Student: The binder covers several strands and adjoining loops of a RelE/ParE family toxin from Streptomycetaceae. The target is: MYALKYDATIAAVWDSLPPSVSARLSDVLASACTDPFTVTVPYGEDDGIMRMLVLDEVLVVIYLGHQTKTLHIYQIDYLG
The starting antibody Fv, numbered sequentially along each chain, is: VH: EVQLVESGGGLVQPDGSLRLSCAVSGYSDDDDLLINWIRQTPGKGLEWVASVNFDDDTHYNPSVKGRITISRDGSKNTFYLQMNSLRAEDTAVYYCAKQEDEYFSEYLDVWGQGTLVTVSS VL: DIQLTQSPSSLSASVGDRVTITCRASKSLTYFERSLLNWYQQKPGRAPKLLIYAASKLQSGVPSRFSGSGSGTHFTLTISSLQPEDFATYYCQQANLVPDTFGQGTKVEIK

In silico complex, binder last:
Amino acid sequence: MYALKYDATIAAVWDSLPPSVSARLSDVLASACTDPFTVTVPYGEDDGIMRMLVLDEVLVVIYLGHQTKTLHIYQIDYLG
Amino acid sequence: EVQLVESGGGLVQPDGSLRLSCAVSGYSDDDDLLINWIRQTPGKGLEWVASVNFDDDTHYNPSVKGRITISRDGSKNTFYLQMNSLRAEDTAVYYCAKQEDEYFSEYLDVWGQGTLVTVSS
Amino acid sequence: DIQLTQSPSSLSASVGDRVTITCRASKSLTYFERSLLNWYQQKPGRAPKLLIYAASKLQSGVPSRFSGSGSGTHFTLTISSLQPEDFATYYCQQANLVPDTFGQGTKVEIK
């Protein structure tokens, strides 16, 4: 199971999301940490490292550290 | 402070086998240890060999294809590098090193002092 | 695989000199605003020691005369005023894409 990593900037964006959106994002991120390739798509070239998590109102850019088994949130875009 | 000590190096014949050990101390029970083996030939640079994370996921340099296995004991404080079918090009000083990450950045913050493996015909 | 090529392979310098070492990657190591390259120092008979991570972040306990910069495929390590203890071999490294790779090293010697 991948460990979820993010900095204070991402935490602030996440905390600013509507509660229902934040809850959905949390559920899908938990799924991504279990199996990132089933719930994400490539960001750019399919290198297995840069991924996107696409929800109706939210786009998340993710970096996968396979050796450390970490899932890093680089960016959260709220589209609503 | 986390400390790493390698052992098990020595002289071995071609096609022989050798098991290296990396003893880790000074860590807390909550530490998620990620251990790498890196080798260095005399007068040459560094080559990453293998890694094992806290979930027992392993990764290998293609150059050691099928001949080298990284593992750890059940106590999680000793890590092993099993080397089989040894060749002259495997002669090197072998280091174990602890991998850390800080958001987006992964690096080797603590290294052992190394153990010499010599493969001679 | 990502190849890292350092320049120069060796250099001679005097105490007090400004020294610059470069590392070039075969692929960009920059992900948005983060550059994922590390620098290590190795003295003879010793293991490498981490100096710089994320291209420019100074590891705890490393003197401030060391600095790192660069992005994309081009990175530099600078020693602003070389000290006697800085005569060593320096390596760049990337550890984010398997297999991990190191530069071939740059030996800094006394002139």

Tutor: Every structure and shift in binding here is computed, not measured. We compare each round with the parent sequence, the best design so far.

Student: Heavy-chain D55 in CDR-H2 forms a salt bridge with target K69, and light-chain N96 in CDR-L3 hydrogen-bonds to target Y63. If I introduce heavy-chain D55A and light-chain N96S, does binding go down?

Tutor: Yes, predicted binding drops, and no reliable complex emerges. Alanine loses the charge and serine has less reach, so either could be responsible.

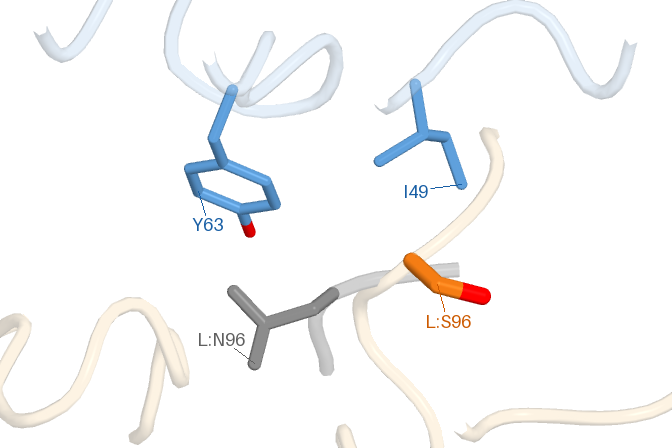
Light-chain N96S near target I49 and Y63, with old side chains gray, new ones orange and target residues blue. Throughout, dashed lines are the polar contacts of just the one model drawn; the description keeps to bonds found in a majority of the models.

Student: In CDR-H3, heavy-chain D101 contacts target K5 and T68, and heavy-chain Y103 meets target D7. Light-chain F32 in CDR-L1 rests against target Y43, M50, V61 and Y74. Evaluate heavy-chain D55N/D101Y/Y103F with light-chain F32L.

Tutor: Predicted affinity decreases, and the binder's placement is uncertain. Removing acids that pair with the target's lysines may contribute.

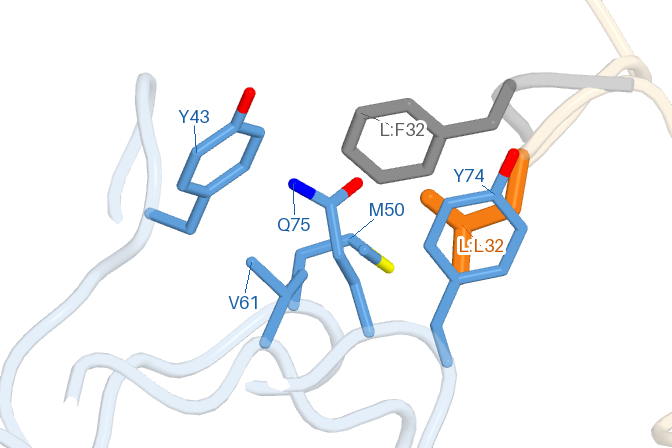
Light-chain F32L, overlaid on the earlier pose, near target Y43, M50, V61 and Y74.

Student: Heavy-chain F54 grazes target T68 and K69, heavy-chain D57 pairs with that lysine, and heavy-chain Q99 brushes target Q67 and T68. Any penalty from heavy-chain F54V/D57S/Q99Y with light-chain F32E?

Tutor: Yes, a predicted penalty, with no dependable pose. Putting a charge against a hydrophobic patch is one plausible cost.

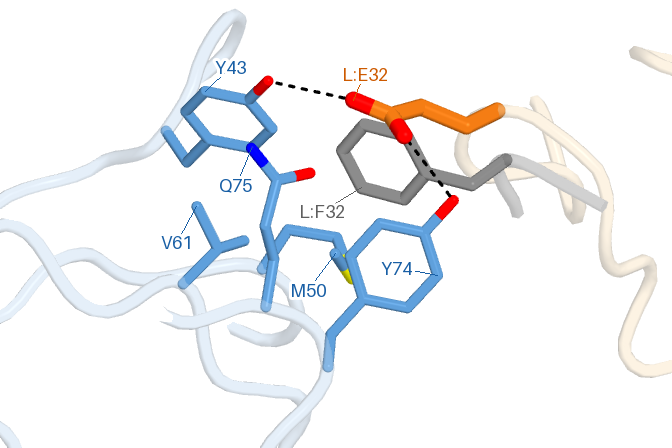
Light-chain F32E near target Y43, M50, V61 and Y74.

Student: Does heavy-chain Q99S alone, at that lightly touching CDR-H3 position, lose or gain affinity?

Tutor: It loses predicted affinity and has no settled pose. Glutamine's faint contacts don't explain that, though a longer side chain might support the loop.

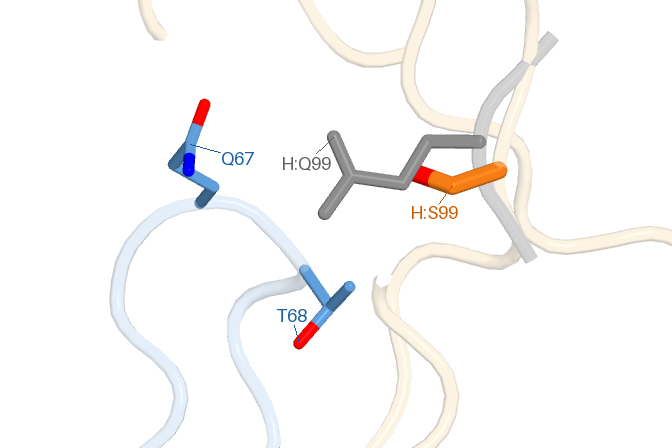
Heavy-chain Q99S, overlaid on the earlier pose, near target Q67 and T68.

Student: Heavy-chain F104 in CDR-H3 lies against target Y63, H72 and Y74, and light-chain L36 in CDR-L1 also meets target Y63. With heavy-chain Y103L/F104V and light-chain F32S/L36R, does binding go down?

Tutor: No, predicted binding holds about steady, and we keep the parent sequence. The binder shifts: heavy-chain V104 meets target M50 and Y63, while light-chain R36 pairs with target D47 and touches I49. The new leucine and serine make no lasting contact, and heavy-chain D55 loses its salt bridge. The new contacts may offset those losses.

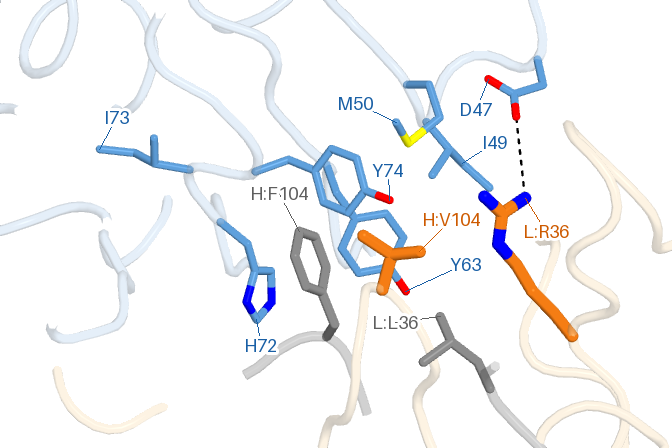
Heavy-chain F104V and light-chain L36R near target D47, I49, M50 and Y63.

Student: Evaluate heavy-chain D57I/Q99E, at the positions beside target K69 and Q67.

Tutor: Predicted affinity decreases, without a trustworthy pose. Isoleucine cannot form a salt bridge, and the glutamate may sit unfavorably near the binder's own acids.

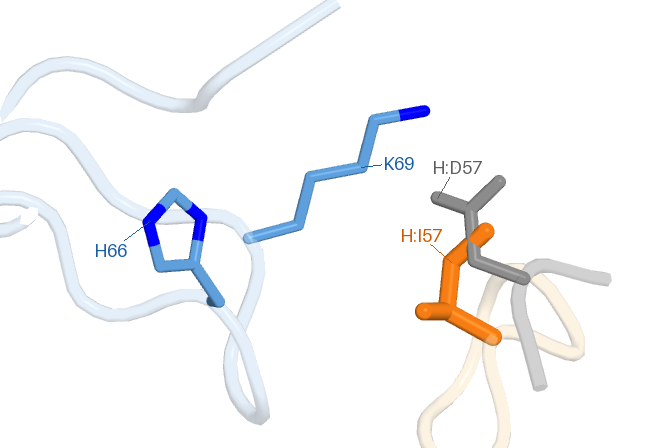
Heavy-chain D57I near target H66 and K69.

Student: Light-chain E33 in CDR-L1 has no consistent target contact. Any penalty from E33D?

Tutor: None; it's a predicted bonus, and this becomes the parent sequence. The aspartate touches and hydrogen-bonds to target Y74, and light-chain Y31 gains contact with target I49. The shorter acid probably positions its carboxylate better.

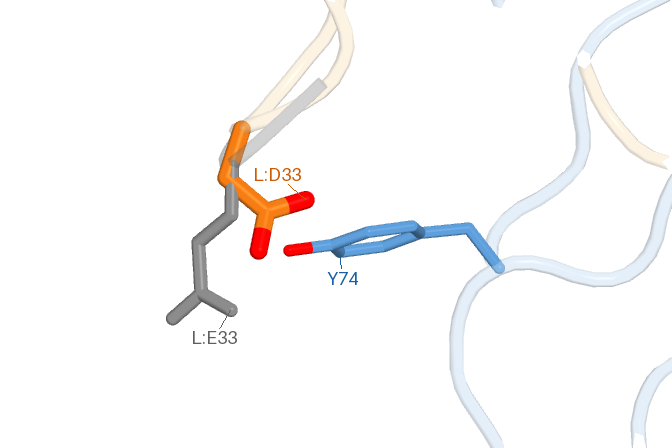
Light-chain E33D beside target Y74.

Student: Heavy-chain Y103 now lies along target K5, Y6, D7, H72 and I73, hydrogen-bonding to the last one's backbone. Heavy-chain F104 still meets the target's aromatics, while heavy-chain L34 in CDR-H1 and E106 in CDR-H3 touch target T68. Does heavy-chain L34R/Y103I/F104D/E106D lose or gain affinity?

Tutor: It loses a great deal of predicted affinity, and no clear pose remains. Charges replacing hydrophobic side chains may be costly to bury.

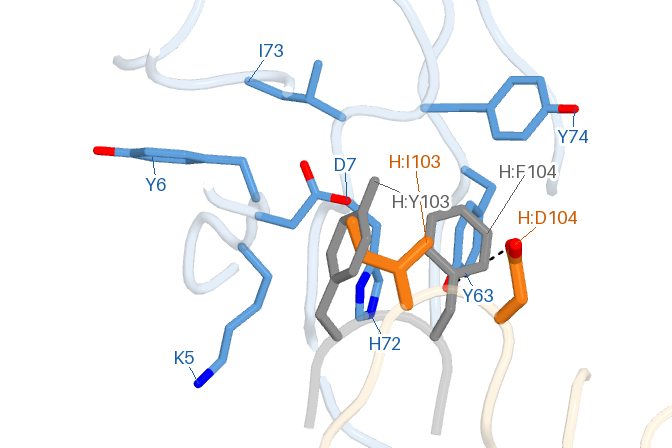
Heavy-chain Y103I/F104D near target K5, D7, Y63, H72 and Y74.

Student: Light-chain L36 rests on target Y63. If I introduce L36Q alone, does binding go down?

Tutor: Yes, predicted binding drops sharply. Glutamine still touches the tyrosine, but light-chain Y31 loses target I49. In this pose, a polar amide probably suits the ring less well than leucine. The earlier arginine came with other changes and found a salt bridge in a shifted pose.

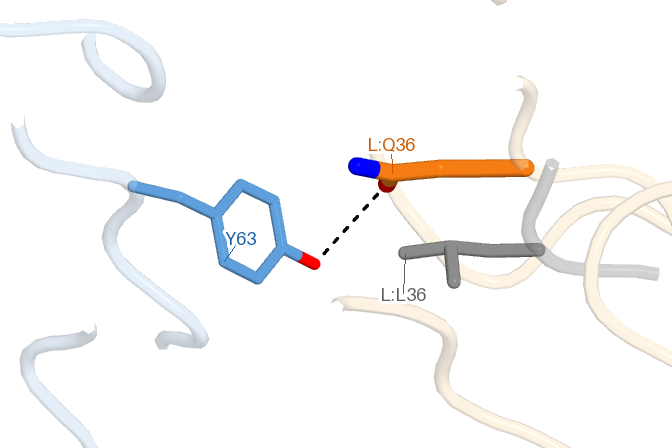
Light-chain L36Q beside target Y63.

Student: Evaluate heavy-chain L34I/Y103F, changing the contact with target T68 and the tyrosine that bonds to target I73.

Tutor: Predicted affinity decreases. Isoleucine keeps its contact, but phenylalanine finds no stable partner, and heavy-chain N53 loses its hydrogen bond to the backbone of target Q67. The missing hydroxyl may matter, though it isn't isolated here.

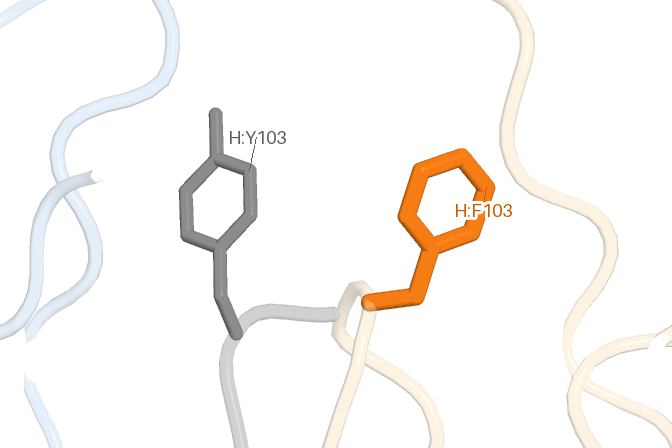
Heavy-chain Y103F, with the old binder overlaid on the new pose and no target residue close enough to draw.

Student: Heavy-chain S51 in CDR-H2 hydrogen-bonds to target Q67, and heavy-chain E106 to target T68. Light-chain Y31 covers target I49, M50 and Y63, beside light-chain F32. Any penalty from heavy-chain S51N/E106H with light-chain Y31F/F32I?

Tutor: Yes, a large predicted penalty, with no credible pose. Altering hydrogen bonds and aromatic packing together may disturb both chains' fit.

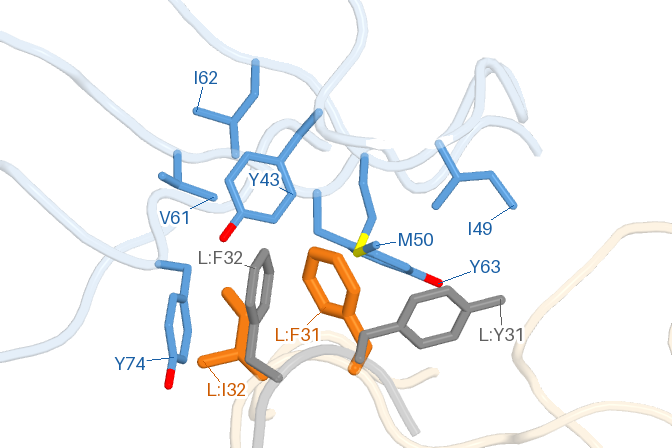
Light-chain Y31F/F32I, overlaid on the earlier pose, near target Y43, I49, M50, Y63 and Y74.

Student: Heavy-chain N53 in CDR-H2 bonds to the backbone of target Q67. Does heavy-chain N53Y/Y103R with light-chain Y31N/L36F lose or gain affinity?

Tutor: It loses heavily in predicted affinity, and its position is unresolved. The new rings might crowd the interface, while removing the old tyrosines could leave gaps.

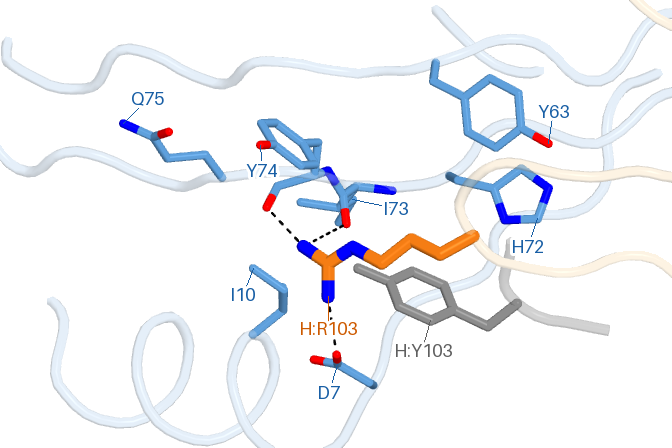
Heavy-chain Y103R near target D7, H72, I73 and Y74.

Student: Heavy-chain F54 and D57 both contact target K69, and light-chain L97 in CDR-L3 touches target I49. With heavy-chain F54T/D57L/Y103W and light-chain L97V, does binding go down?

Tutor: Yes, predicted binding falls steeply. Threonine and tryptophan make no steady contact, and valine only skims target I49. Leucine touches target K69 but cannot pair with its charge, and heavy-chain D55 lets go too. Losing those salt bridges probably contributes.

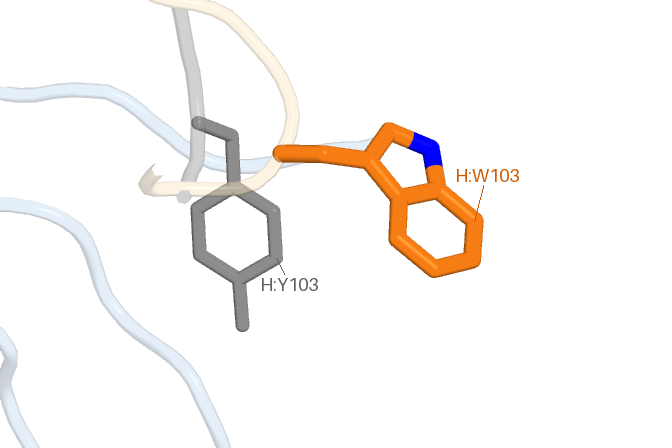
Heavy-chain Y103W, with the old binder overlaid on the new pose and no target residue close enough to draw.

Student: Heavy-chain H59 in CDR-H2 rests on target Q67, which heavy-chain Q99 only brushes. Heavy-chain D101 contacts target K5, T68 and T70. Evaluate heavy-chain H59F/Q99R/D101E with light-chain L97I.

Tutor: Predicted affinity increases, and all these changes enter the parent sequence. Phenylalanine covers target H66 and Q67. Arginine hydrogen-bonds to target Q67 and touches T68. Glutamate forms a salt bridge with target K5 and a hydrogen bond to H72. Isoleucine keeps target I49, though light-chain Y31 loses it. Longer reach may help, but the credit can't be divided.

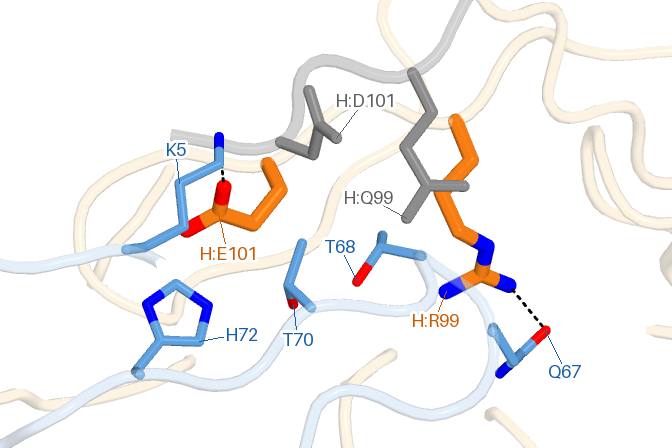
Heavy-chain Q99R/D101E near target K5, Q67, T68 and H72.

Student: Heavy-chain N53 now just skirts target H66, Q67 and K69, while heavy-chain L34 touches target T68 and heavy-chain D55 pairs with target K69. Any penalty from heavy-chain L34H/N53A/D55E/R99S?

Tutor: Yes, a severe predicted penalty. Histidine bonds to the backbone of target Q67, but alanine and serine hardly touch the target, and glutamate turns to target M1. Heavy-chain F59 and light-chain V98 also leave target Q67. The new backbone bonds apparently cannot replace the lost side-chain contacts.

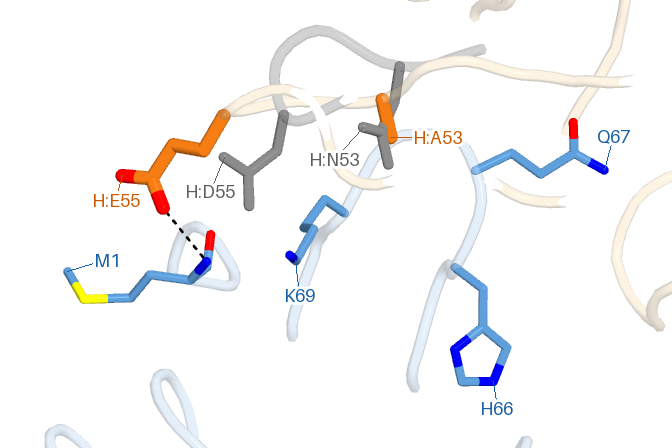
Heavy-chain N53A/D55E near target M1, H66, Q67 and K69.

Student: Light-chain D100 in CDR-L3 hydrogen-bonds to target Q67, as heavy-chain R99 does. Heavy-chain D57 and light-chain N96 still hold target K69 and Y63. Does heavy-chain D57N/R99F with light-chain N96S/D100Y lose or gain affinity?

Tutor: It loses much predicted affinity and yields no convincing pose. Bulky rings probably cannot reproduce the hydrogen bonds around target Q67.

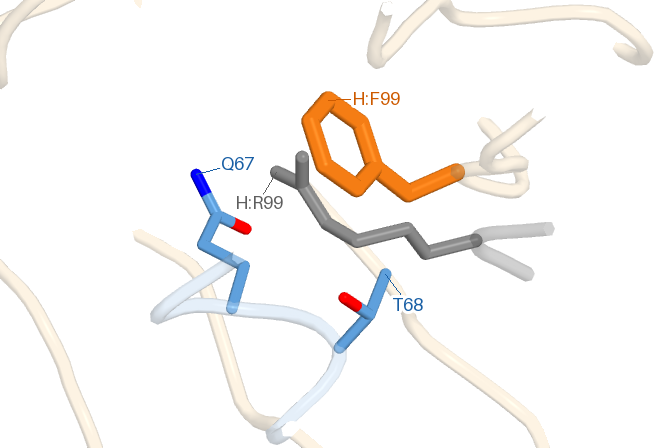
Heavy-chain R99F near target Q67 and T68.

Student: Light-chain R34 in CDR-L1 makes no regular contact, whereas heavy-chain F59, R99 and E101 engage target K5, H66, Q67, T68 and H72 between them. With heavy-chain F59N/R99E/E101I and light-chain R34Q, does binding go down?

Tutor: Yes, predicted binding drops a long way. Asparagine bonds to the backbone of target Q67, but glutamate scarcely touches that residue, isoleucine keeps only target T68, and glutamine stays unengaged. Heavy-chain D55 also loses target K69. The loss of polar pairings is a likely cause.

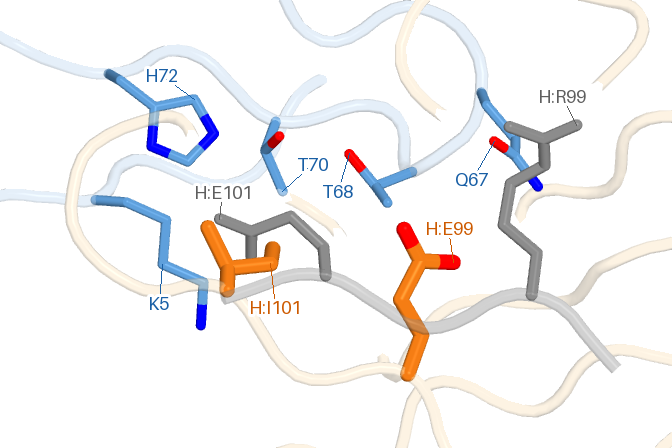
Heavy-chain R99E/E101I near target K5, Q67, T68 and H72.

Student: Heavy-chain L34 touches target T68, and heavy-chain F104 meets target Y63, H72 and Y74. Evaluate heavy-chain L34I/F104I.

Tutor: Predicted affinity increases, so both changes stay. Heavy-chain I34 keeps target T68, and heavy-chain I104 keeps target Y63 and H72. Heavy-chain F54 moves onto target T68, and heavy-chain E101 hydrogen-bonds there while losing its salt bridge. The branched side chains may allow a snugger fit. Heavy-chain L34I also appeared in a weaker variant, so its own contribution is unclear.

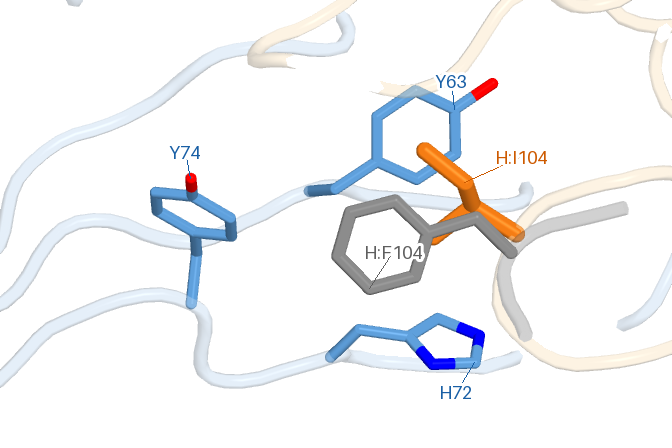
Heavy-chain F104I near target Y63, H72 and Y74.

Student: Which design is best overall?

Tutor: This last one, with heavy-chain L34I/H59F/Q99R/D101E/F104I and light-chain E33D/L97I. It is predicted to bind far better than the start, with a confidently modelled interface: VH: EVQLVESGGGLVQPDGSLRLSCAVSGYSDDDDLIINWIRQTPGKGLEWVASVNFDDDTFYNPSVKGRITISRDGSKNTFYLQMNSLRAEDTAVYYCAKREEEYISEYLDVWGQGTLVTVSS VL: DIQLTQSPSSLSASVGDRVTITCRASKSLTYFDRSLLNWYQQKPGRAPKLLIYAASKLQSGVPSRFSGSGSGTHFTLTISSLQPEDFATYYCQQANIVPDTFGQGTKVEIK

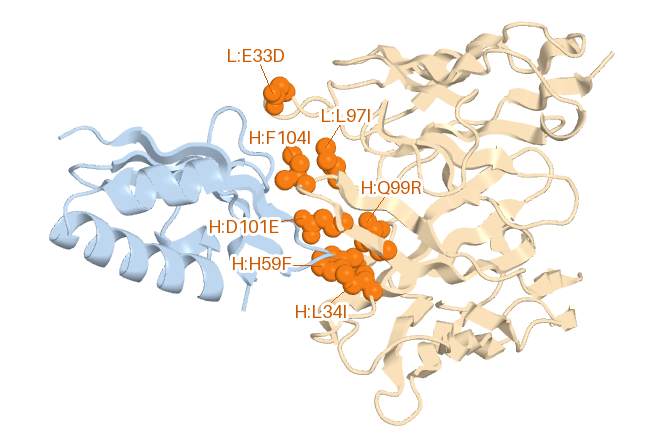
The final complex, with the target pale blue, the binder pale orange and side chains that differ from the start as orange spheres.

Student: What does this target want from a binder?

Tutor: The predictions favor surrounding target Q67 with hydrogen-bonding partners: heavy-chain S51, N53 and R99, and light-chain D100, with heavy-chain F59 packed alongside. Target K69 suits the short acids heavy-chain D55 and D57. Target T68 takes hydrophobic contact from heavy-chain I34 and F54, while heavy-chain E101 bonds to both it and target H72.

On the target's patch of Y43, I49, M50, V61, Y63 and Y74, they favor aromatic light-chain Y31 and F32 and aliphatic light-chain L36 and heavy-chain I104, with light-chain N96 bonding to target Y63. They also favor keeping tyrosine at heavy-chain 103 and aspartate at light-chain 33, although that aspartate's bond to target Y74 isn't evident in the final model.

They argue against serine at heavy-chain 99 and glutamine at light-chain 36. Less certainly, since those changes came in groups, they discourage removing the acids beside target K69 or placing acids against the hydrophobic patch.